User: The target is 5-formyltetrahydrofolate cyclo-ligase from Actinomycetes.

Target sequence: MPVTKSHLRAEILSARRSLTQQIHDREAALLARHLDALASPGAVVCAYIPVGTEPGSVAMVDDLARRGCTVLLPVAREDENGTPRPLQWGRHVPGALVAAPFGLREPPPPWLPAEQVRDAATVLVPALAVDRDGARLGRGAGYYDRTLSLAAARTMLVAVVRDDELVDHLPSEPHDVRMTHALTPQQGLLALGRGGPAECRGPGGGSST

Starting antibody Fv, each chain numbered sequentially: VH: QVQLQESGPGLVKPSETLSLTCTVSGFSVSSSFWHWVRQAPGKGLEWLGVIGLDEITYYNTPFTSRLTISVDTSKNQFSLKLSSVTAADTAVYYCARMNNYPLGHWGQGTLVTVSS VL: EIVLTQSPDFQSVTPKEKVTITCRASQSLKHPLHWYQQKPDQSPKLLIKHNSELLSGIPSRFSGSGSGTDFTLTINSLEAEDAATYYCQQNGDTSFTFGQGTKLEIK

Folding the sequences together gives this model.
């Protein structure tokens, strides 16, 4: 039987819930160490605050700011019909996060428009899984799907996943924005998609950008 | 558009477990916070609990020993179980979605009667 | 735990009158307060969020105000369709509380 996105999400979330805190924290520390390749003083990095079982830690985000990056964090809002708007962005300052109900945290205002993502060198993207062609499986809210099309063509779109969540194939739609990289605890930053001159210069492929 | 619909038995015997399911369409159950609220006949709204990201739950204090809220991501549903019911648990039960902190989307509600 | 006390519990009102409903929190709220309208045999409907923000499609005769412990819902020129029960609601960090409700009926 074909695997649906909903079944795959359930499987991955169940595996994440079975992790001990010790394993989660070890993987978060490894992810933080790999971020050295992304931290350039003066660079703009769109990141996120990991919640629940998501890979990573607040320290990882704080470290980017301490290394001189301009770190932007997402602010999620919906329109009047409950449809996700493209993410707004708030500047991260370690220690300045504002508490919200039920364990949520947001950067303090003022918030920047979604188009600010065009300034990012790197966007760290929360994901349940990513495949080697760059297809991403998220939680299904659609905020990143509506936002990442605004990013500059040169921006690294980095799916942050566990090692087992970098998979061979995921269901995808033609309009989905592809990740350019994955970041995993053991392997660090990995380029995704069809590299090499032949794929970049294929009859139809070279025109896709 | 987000839509929520409660389903389950309308009649439950005292001391048994009340079990309801909320079916969600138009939004992924894994990406929001989902509430149960009830209303006894002629009474006000009473919050029961919430299940949020990574299935973390918060329950209203009187219900912590009897209430379980769970998610079935593969069916895009969340559920309520309330154990050891009495006539005092007779109410209309609503499922609802939290929308930037208030409850912006509600199901139609389903009456559950606890009676012998 | 935070208790929200609404006043009045019940009010019989005449169309075109100004109606004021209050909600008092037992302690200062960390997060904004919200208001719901519930007509007979219907689900509650979010009316005002974040103390004073009217949702789209809600008539401008409705307004909300207040901060800290004292909050007010005002209907400036009541219409017959406004006969309903009104609830205030707050989010704590781990809690969610409704006021006991205020029922408005048309004379």
């Amino acid at each position: 039987m074909p695997v649906t996105k909903s079944h795959l999400r359930a499987e991955i979330l169940s595996a994440r819930r079975s992790l001990t805190q010790q394993i989660h924290d070890r993987e978060a520390a490894l992810l933080a160490r790999h971020l050295d390749a992304l931290a350039s003083p003066g660079a703009v990095v769109c990141a996120y605050i990991p919640v629940g079982t998501e890979p990573g830690s607040v320290a990882m985000v704080d470290d980017l700011a301490r290394r001189g990056c301009t770190v932007l964090l997402p602010v999620a809002r919906e329109d009047e019909n409950g449809t996700p708007r493209p993410l707004q962005w708030g500047r991260h300052v370690p220690g300045a996060l504002v508490a919200a109900p039920f364990g949520l945290r947001e950067p303090p205002p003022p918030w920047l428009p979604a188009e600010q993502v065009r300034d990012a060198a790197t966007v760290l993207v929360p994901a349940l899984a990513v495949d080697r062609d760059g297809a991403r499986l998220g939680r299904g809210a659609g905020y990143y799907d509506r936002t990442l099309s605004l990013a500059a063509a040169r921006t690294m779109l980095v799916a942050v996943v566990r090692d087992d969540e970098l998979v061979d194939h995921l269901p995808s739609e033609p309009h989905d924005v592809r990740m350019t990289h994955a970041l995993t605890p053991q392997q660090g930053l990995l380029a995704l998609g069809r590299g090499g001159p032949a794929e970049c210069r294929g009859p139809g492929g070279g025109s896709s950008t | 558009q987000v839509q929520l619909q409660e389903s389950g038995p309308g009649l439950v015997k005292p001391s048994e477990t009340l079990s309801l399911t909320c079916t969600v369409s138009g939004f992924s159950v894994s990406s929001s916070f989902w509430h149960w609220v009830r209303q006894a006949p002629g009474k006000g709204l009473e919050w029961l609990g919430v299940i949020g990201l990574d299935e973390i739950t918060y329950y209203n204090t009187p219900f912590t020993s009897r209430l379980t809220i769970s998610v079935d991501t593969s069916k895009n549903q969340f559920s309520l179980k309330l154990s050891s019911v009495t006539a005092a648990d007779t109410a209309v039960y609503y499922c609802a979605r939290m929308n930037n902190y208030p409850l912006g989307h509600w199901g139609q509600g389903t009456l559950v009667t606890v009676s012998s | 735990e935070i208790v929200l006390t609404q006043s009045p519990d019940f009010q019989s009102v005449t169309p075109k009158e100004k109606v004021t409903i209050t909600c008092r929190a037992s302690q200062s709220l960390k997060h904004p307060l919200h208001w719901y309208q519930q007509k007979p045999d219907q689900s509650p409907k979010l009316l005002i969020k974040h103390n004073s923000e009217l949702l789209s499609g809600i008539p401008s005769r409705f307004s909300g105000s207040g901060s800290g412990t004292d909050f007010t819902l005002t209907i400036n020129s009541l219409e017959a369709e406004d006969a309903a029960t009104y609830y205030c609601q707050q989010n704590g960090d781990t809690s969610f509380t409704f006021g006991q409700g205020t029922k408005l009926e048309i004379k």

Model: All structures and binding changes here are computed predictions, not lab measurements.

User: Would VL N91→Q + VL S95→T hurt binding?

Model: No, likely no real effect. The longer amide at VL 91 still rests against target P101, and VL 95 only grazes target F102 either way. The starting design remains the baseline.

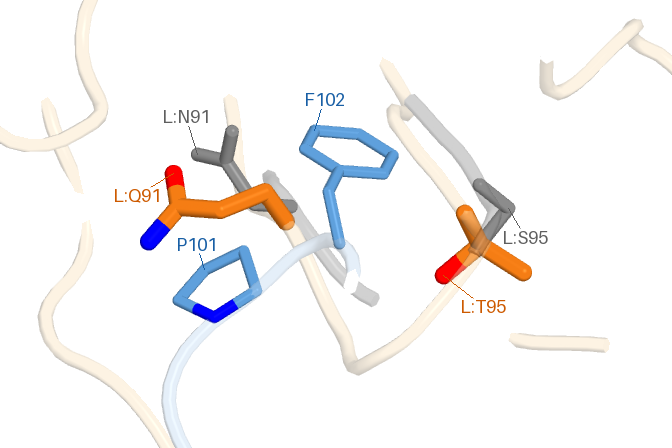
VL N91→Q + VL S95→T near target P101 and F102, with old side chains gray, new ones orange and target residues blue. The close-ups each come from a single predicted structure, whose polar contacts are dashed; only those that persist from model to model count as bonds in the text.

User: Should VH V50→F + VH D54→T bind worse than the baseline?

Model: Yes, it is predicted to be far worse. In CDR-H2, VH V50 touches target F102, while VH D54 hydrogen-bonds to target T53 and forms a salt bridge with target R139. The variant cannot be placed reliably, so its contacts are unknown. Crowding by phenylalanine and loss of the negative charge are both plausible causes.

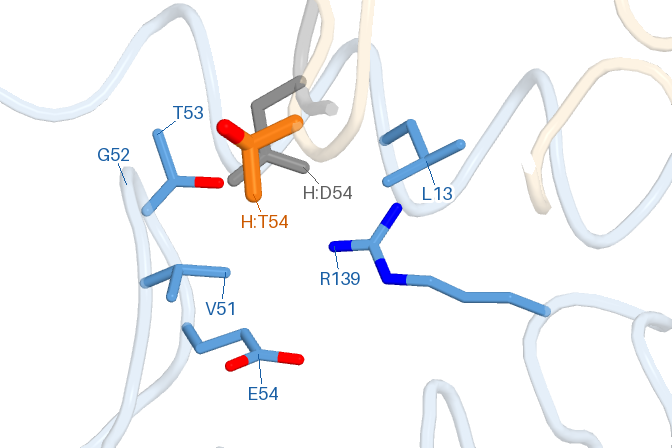
VH D54→T near target G52, T53 and R139.

User: Rank VH S28→P + VH S31→T against the baseline.

Model: The variant is predicted to bind more strongly and becomes the baseline. Both CDR-H1 serines give up hydrogen bonds to the target backbone, but proline stays against target G140, and threonine covers target R139, G140 and A141. Hydrogen bonds also appear elsewhere, including from VH H105 to target E80. Proline may steady the loop, though neither edit is tested alone.

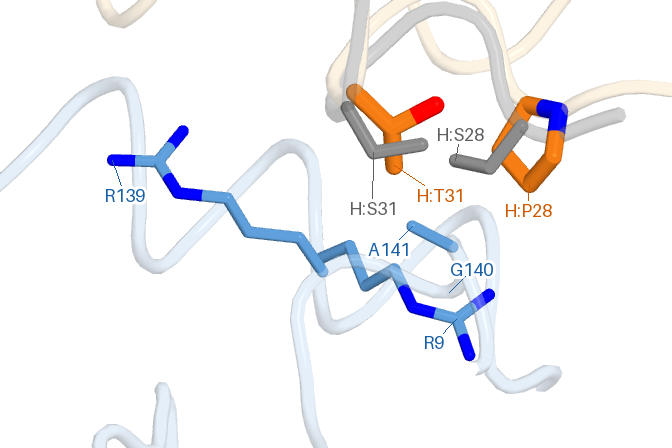
VH S28→P + VH S31→T near target R139, G140 and A141.

User: Does VH Y58→G + VL S56→R gain or lose affinity?

Model: It loses a great deal of predicted affinity. Glycine removes the VH Y58 ring that lay against target F102. At VL 56, arginine trades hydrogen bonds to target E80 for a salt bridge. That pairing looks reasonable, making the missing aromatic contact the likelier cause.

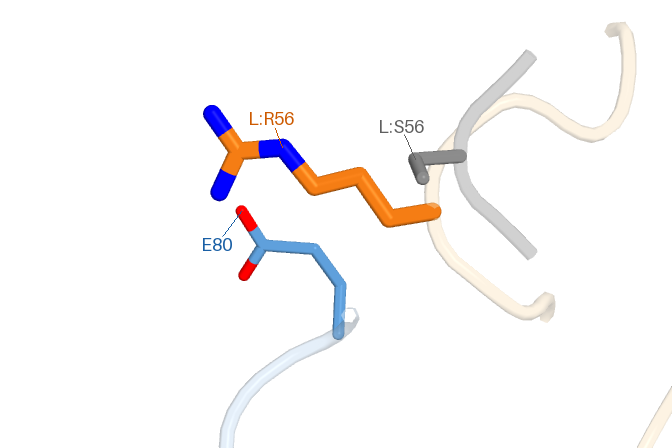
VL S56→R near target E80.

User: Is VL S56→V + VL F96→R an improvement?

Model: No, it is predicted to be on par. Valine touches target E80 without serine's hydrogen bonds, and arginine takes over the ring's contact with target F102. Neither those bonds nor an aromatic residue at VL 96 seems essential.

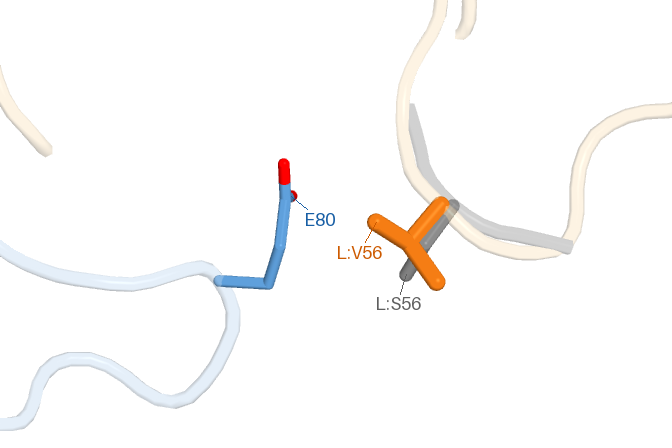
VL S56→V near target E80.

User: Would VH T31→A + VL F96→A hurt binding?

Model: No, it is actually expected to help, and this design becomes the baseline. VH A31 still meets target R139 and A141, while VL A96 hardly reaches target F102. Nearby, VH F27 regains contact with target A141, and VH S30 recovers a backbone hydrogen bond to target R139. A smaller residue may let CDR-H1 settle better, but the VL edit could also contribute.

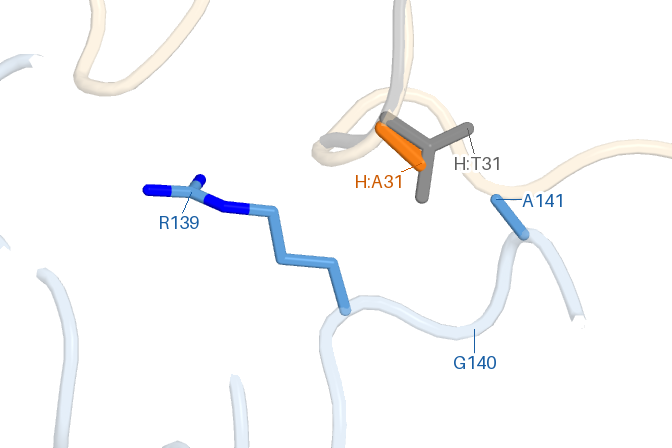
VH T31→A near target R139, G140 and A141.

User: Should we expect weaker binding from VH E55→W + VH N100→M?

Model: No, the prediction is about the same as the baseline. Tryptophan gives up the salt bridge to target R17 and lies against target L13 and R17. Methionine leaves target A76 and R77 for L104 and E106. New nonpolar contact may offset the lost polar bonds.

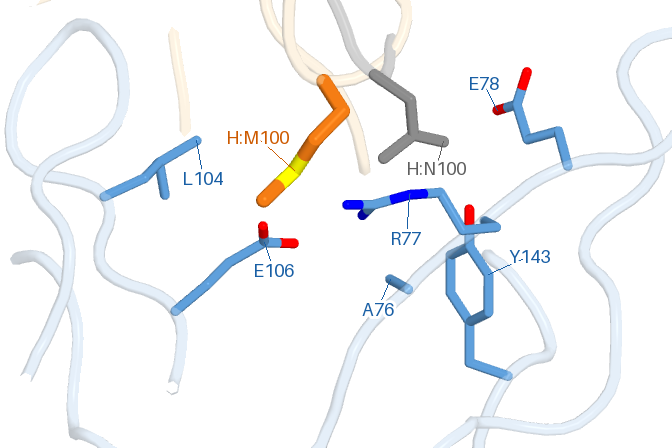
VH N100→M near target A76, R77, L104 and E106.

User: Which binds more strongly, VH S30→D + VH Y58→V or the baseline?

Model: The baseline is predicted to be stronger. Aspartate reaches target L13 and keeps its backbone hydrogen bond to target R139, but loses serine's bond to that residue's backbone. Valine still touches target F102, without tyrosine's broad face. Either a charge beside leucine or the missing ring could explain the drop.

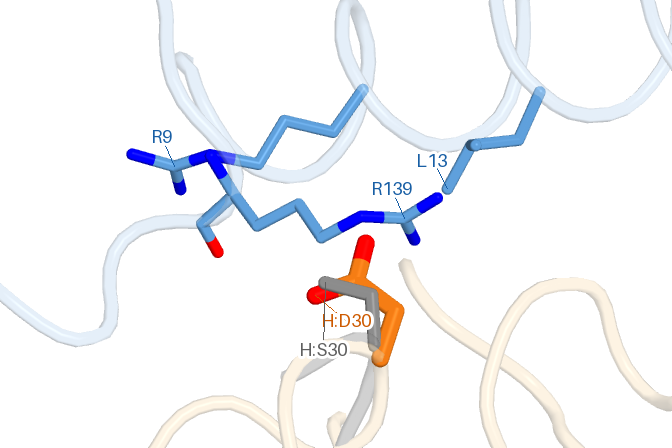
VH S30→D near target R9, L13 and R139.

User: Does VH N99→D + VH N100→D gain or lose affinity?

Model: Neither; predicted affinity is conserved. In CDR-H3, VH D99 replaces a hydrogen bond to target E78 with a close approach of like charges, while VH D100 forms a salt bridge with target R77. Repulsion and attraction may roughly cancel.

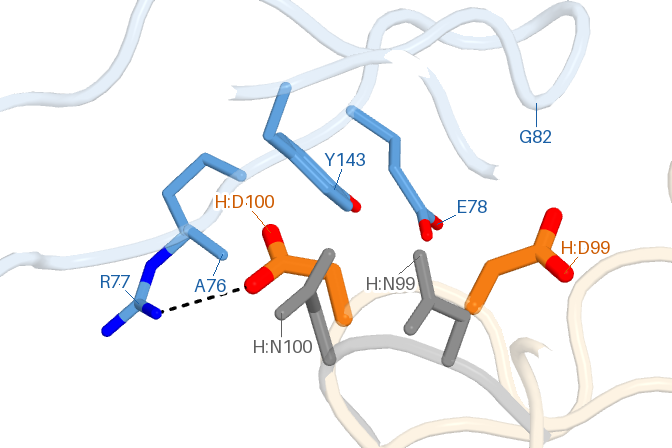
VH N99→D + VH N100→D near target R77 and E78.

User: Does VH S30→T + VL T94→N improve on the baseline?

Model: No, the two are level in the prediction. Threonine keeps a hydrogen bond to the backbone of target R139 and adds contact with target R9 and L13, though VH T73 loses target R9 and VH L53 loses target V51. VL 94 only brushes target F102 before and after.

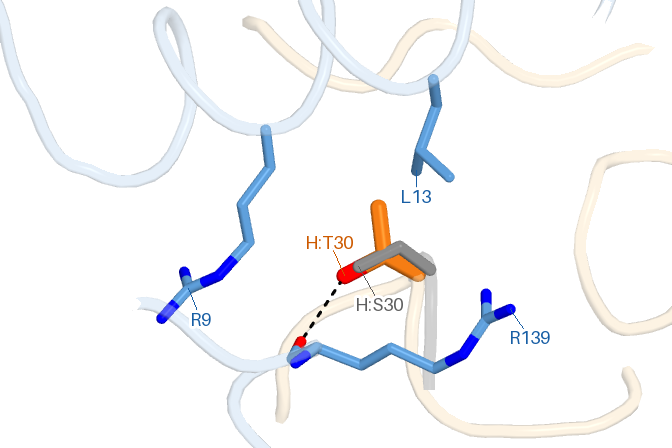
VH S30→T near target R9, L13 and R139.

User: Would VH P28→D + VH M98→T hurt binding?

Model: Yes, it's predicted to hurt. Aspartate stays against target G140 and gains a salt bridge to target R9. However, threonine loses methionine's contact with target F102, and VH W47 loses that ring too. A less complete pocket around it is a plausible cause, as is removing the proline.

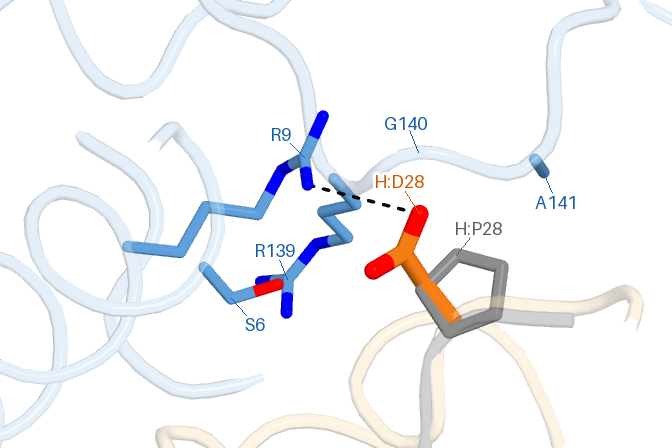
VH P28→D near target R9 and G140.

User: Should VL S56→A + VL N91→D bind worse than the baseline?

Model: No, its modelled binding is about the same. Alanine touches target E80 as serine did, and aspartate, similar in shape to asparagine, stays against target P101 and F102. These positions seem to accept modest changes in polarity.

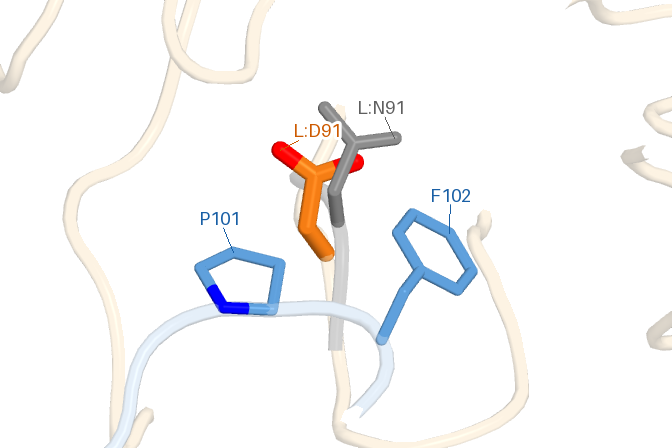
VL N91→D near target P101 and F102.

User: How does VH D54→E + VH N100→T rank against the baseline?

Model: They look equivalent in the prediction. Glutamate preserves the hydrogen bonds to target T53 and the salt bridge to target R139, suggesting there is room for a longer acid. Threonine remains against target R77, with a hydrogen bond to the backbone of target E78 instead of A76.

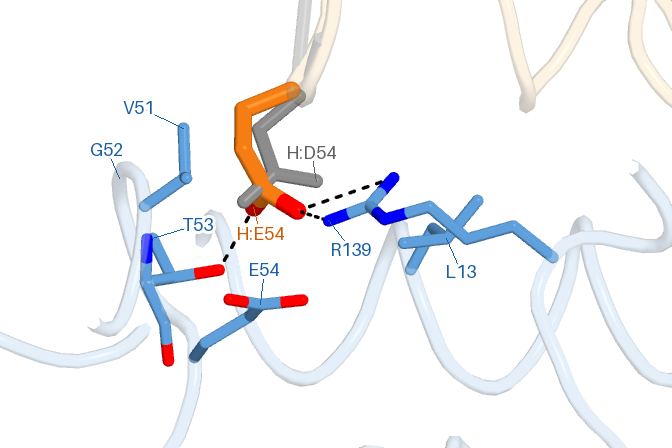
VH D54→E near target G52, T53 and R139.

User: Does affinity rise or fall with VH F33→L + VL T94→F?

Model: Neither; computed affinity holds steady. Leucine keeps contact with target F102 but no longer reaches target L104, so the latter contact seems dispensable. Even a large ring at VL 94 only skims target F102.

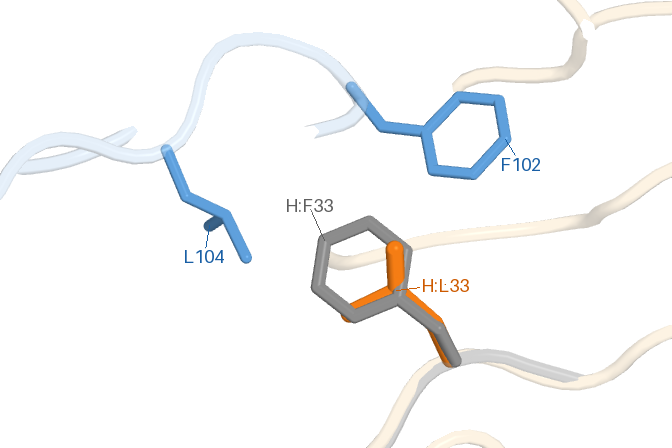
VH F33→L near target F102 and L104.

User: Is VH S30→I + VH P102→A an improvement?

Model: Yes, a predicted improvement, and it becomes the baseline. Isoleucine loses serine's bond to the target backbone but nestles against target R9, L13 and R139, while its own backbone still bonds to target R139. Leucine and the arginine stems probably offer a good surface for a nonpolar side chain. VH 102 makes no lasting target contact in either form, though it could act through the shape of CDR-H3.

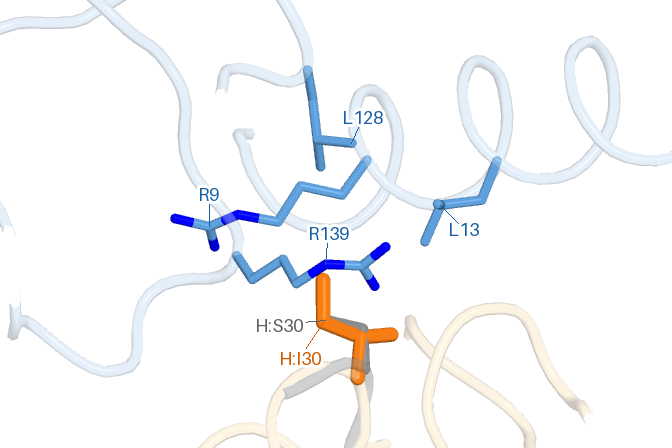
VH S30→I near target R9, L13, L128 and R139.

User: Would VH F33→I + VL G92→Y weaken binding?

Model: No, little effect is expected. Isoleucine touches target F102 and L104 just as phenylalanine did. VL 92 bonds to target F102 backbone to backbone, which tyrosine can also do. Elsewhere, VH D54 loses its salt bridge to target R139 without an evident net cost.

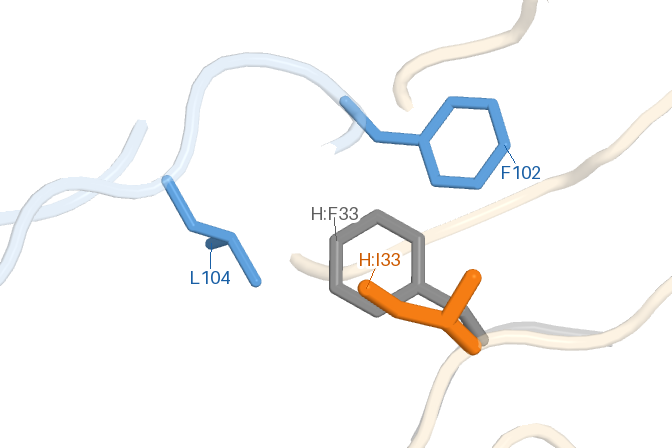
VH F33→I near target F102 and L104.

User: Should VL N91→D + VL D93→S bind less well than the baseline?

Model: No, it is predicted to bind about as well. VL D91 stays against target P101 and F102. VL S93 keeps the backbone hydrogen bond to target F102 and adds one to target G103, while the VH D54 salt bridge again disappears. The baseline stays.

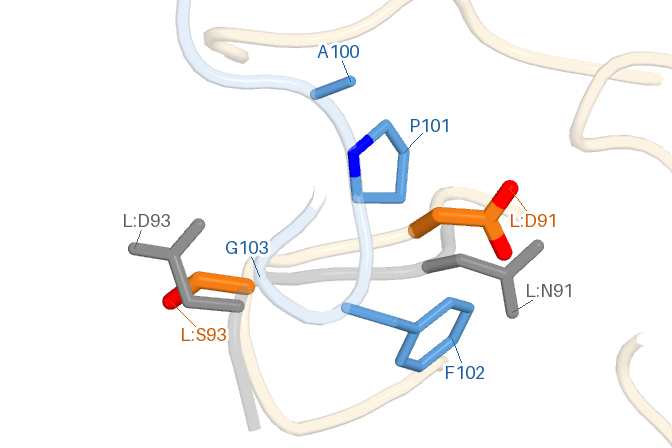
VL N91→D + VL D93→S near target P101, F102 and G103.

User: Which design is best overall?

Model: The best carries VH S28→P + VH S30→I + VH S31→A + VH P102→A + VL F96→A. It is predicted to bind far better than the start, with a confidently modelled interface.

Its sequence: VH: QVQLQESGPGLVKPSETLSLTCTVSGFPVIASFWHWVRQAPGKGLEWLGVIGLDEITYYNTPFTSRLTISVDTSKNQFSLKLSSVTAADTAVYYCARMNNYALGHWGQGTLVTVSS VL: EIVLTQSPDFQSVTPKEKVTITCRASQSLKHPLHWYQQKPDQSPKLLIKHNSELLSGIPSRFSGSGSGTDFTLTINSLEAEDAATYYCQQNGDTSATFGQGTKLEIK

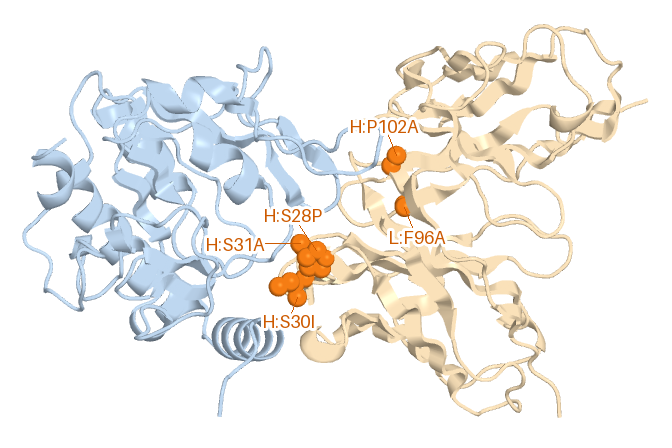
The final complex, with the target pale blue, the binder pale orange and side chains that differ from the start as orange spheres.

User: What does this target want from a binder?

Model: The predictions favor a largely nonpolar pocket around target F102, built from VH F33, H35, W47, V50, Y58 and M98, with backbone hydrogen bonds from VL 92 and 93. VH 33 accepts leucine or isoleucine, and VL 96 needs no ring. Along target R139 to A141, they favor proline at VH 28, a small alanine at VH 31 and isoleucine at VH 30, which also reaches target R9 and L13.

The favored designs keep an acid at VH 54 beside target T53 and R139, VH R97 paired with target E78, and VH Y101 against target P101 and E106. VH 100 and VL 56, 91 and 94 accept several side chains.

The predictions argue against shrinking VH Y58 or M98, placing aspartate at VH 28 or 30, or enlarging VH V50 while removing the acid at VH 54. Because the edits came in pairs, each single-position preference is an inference.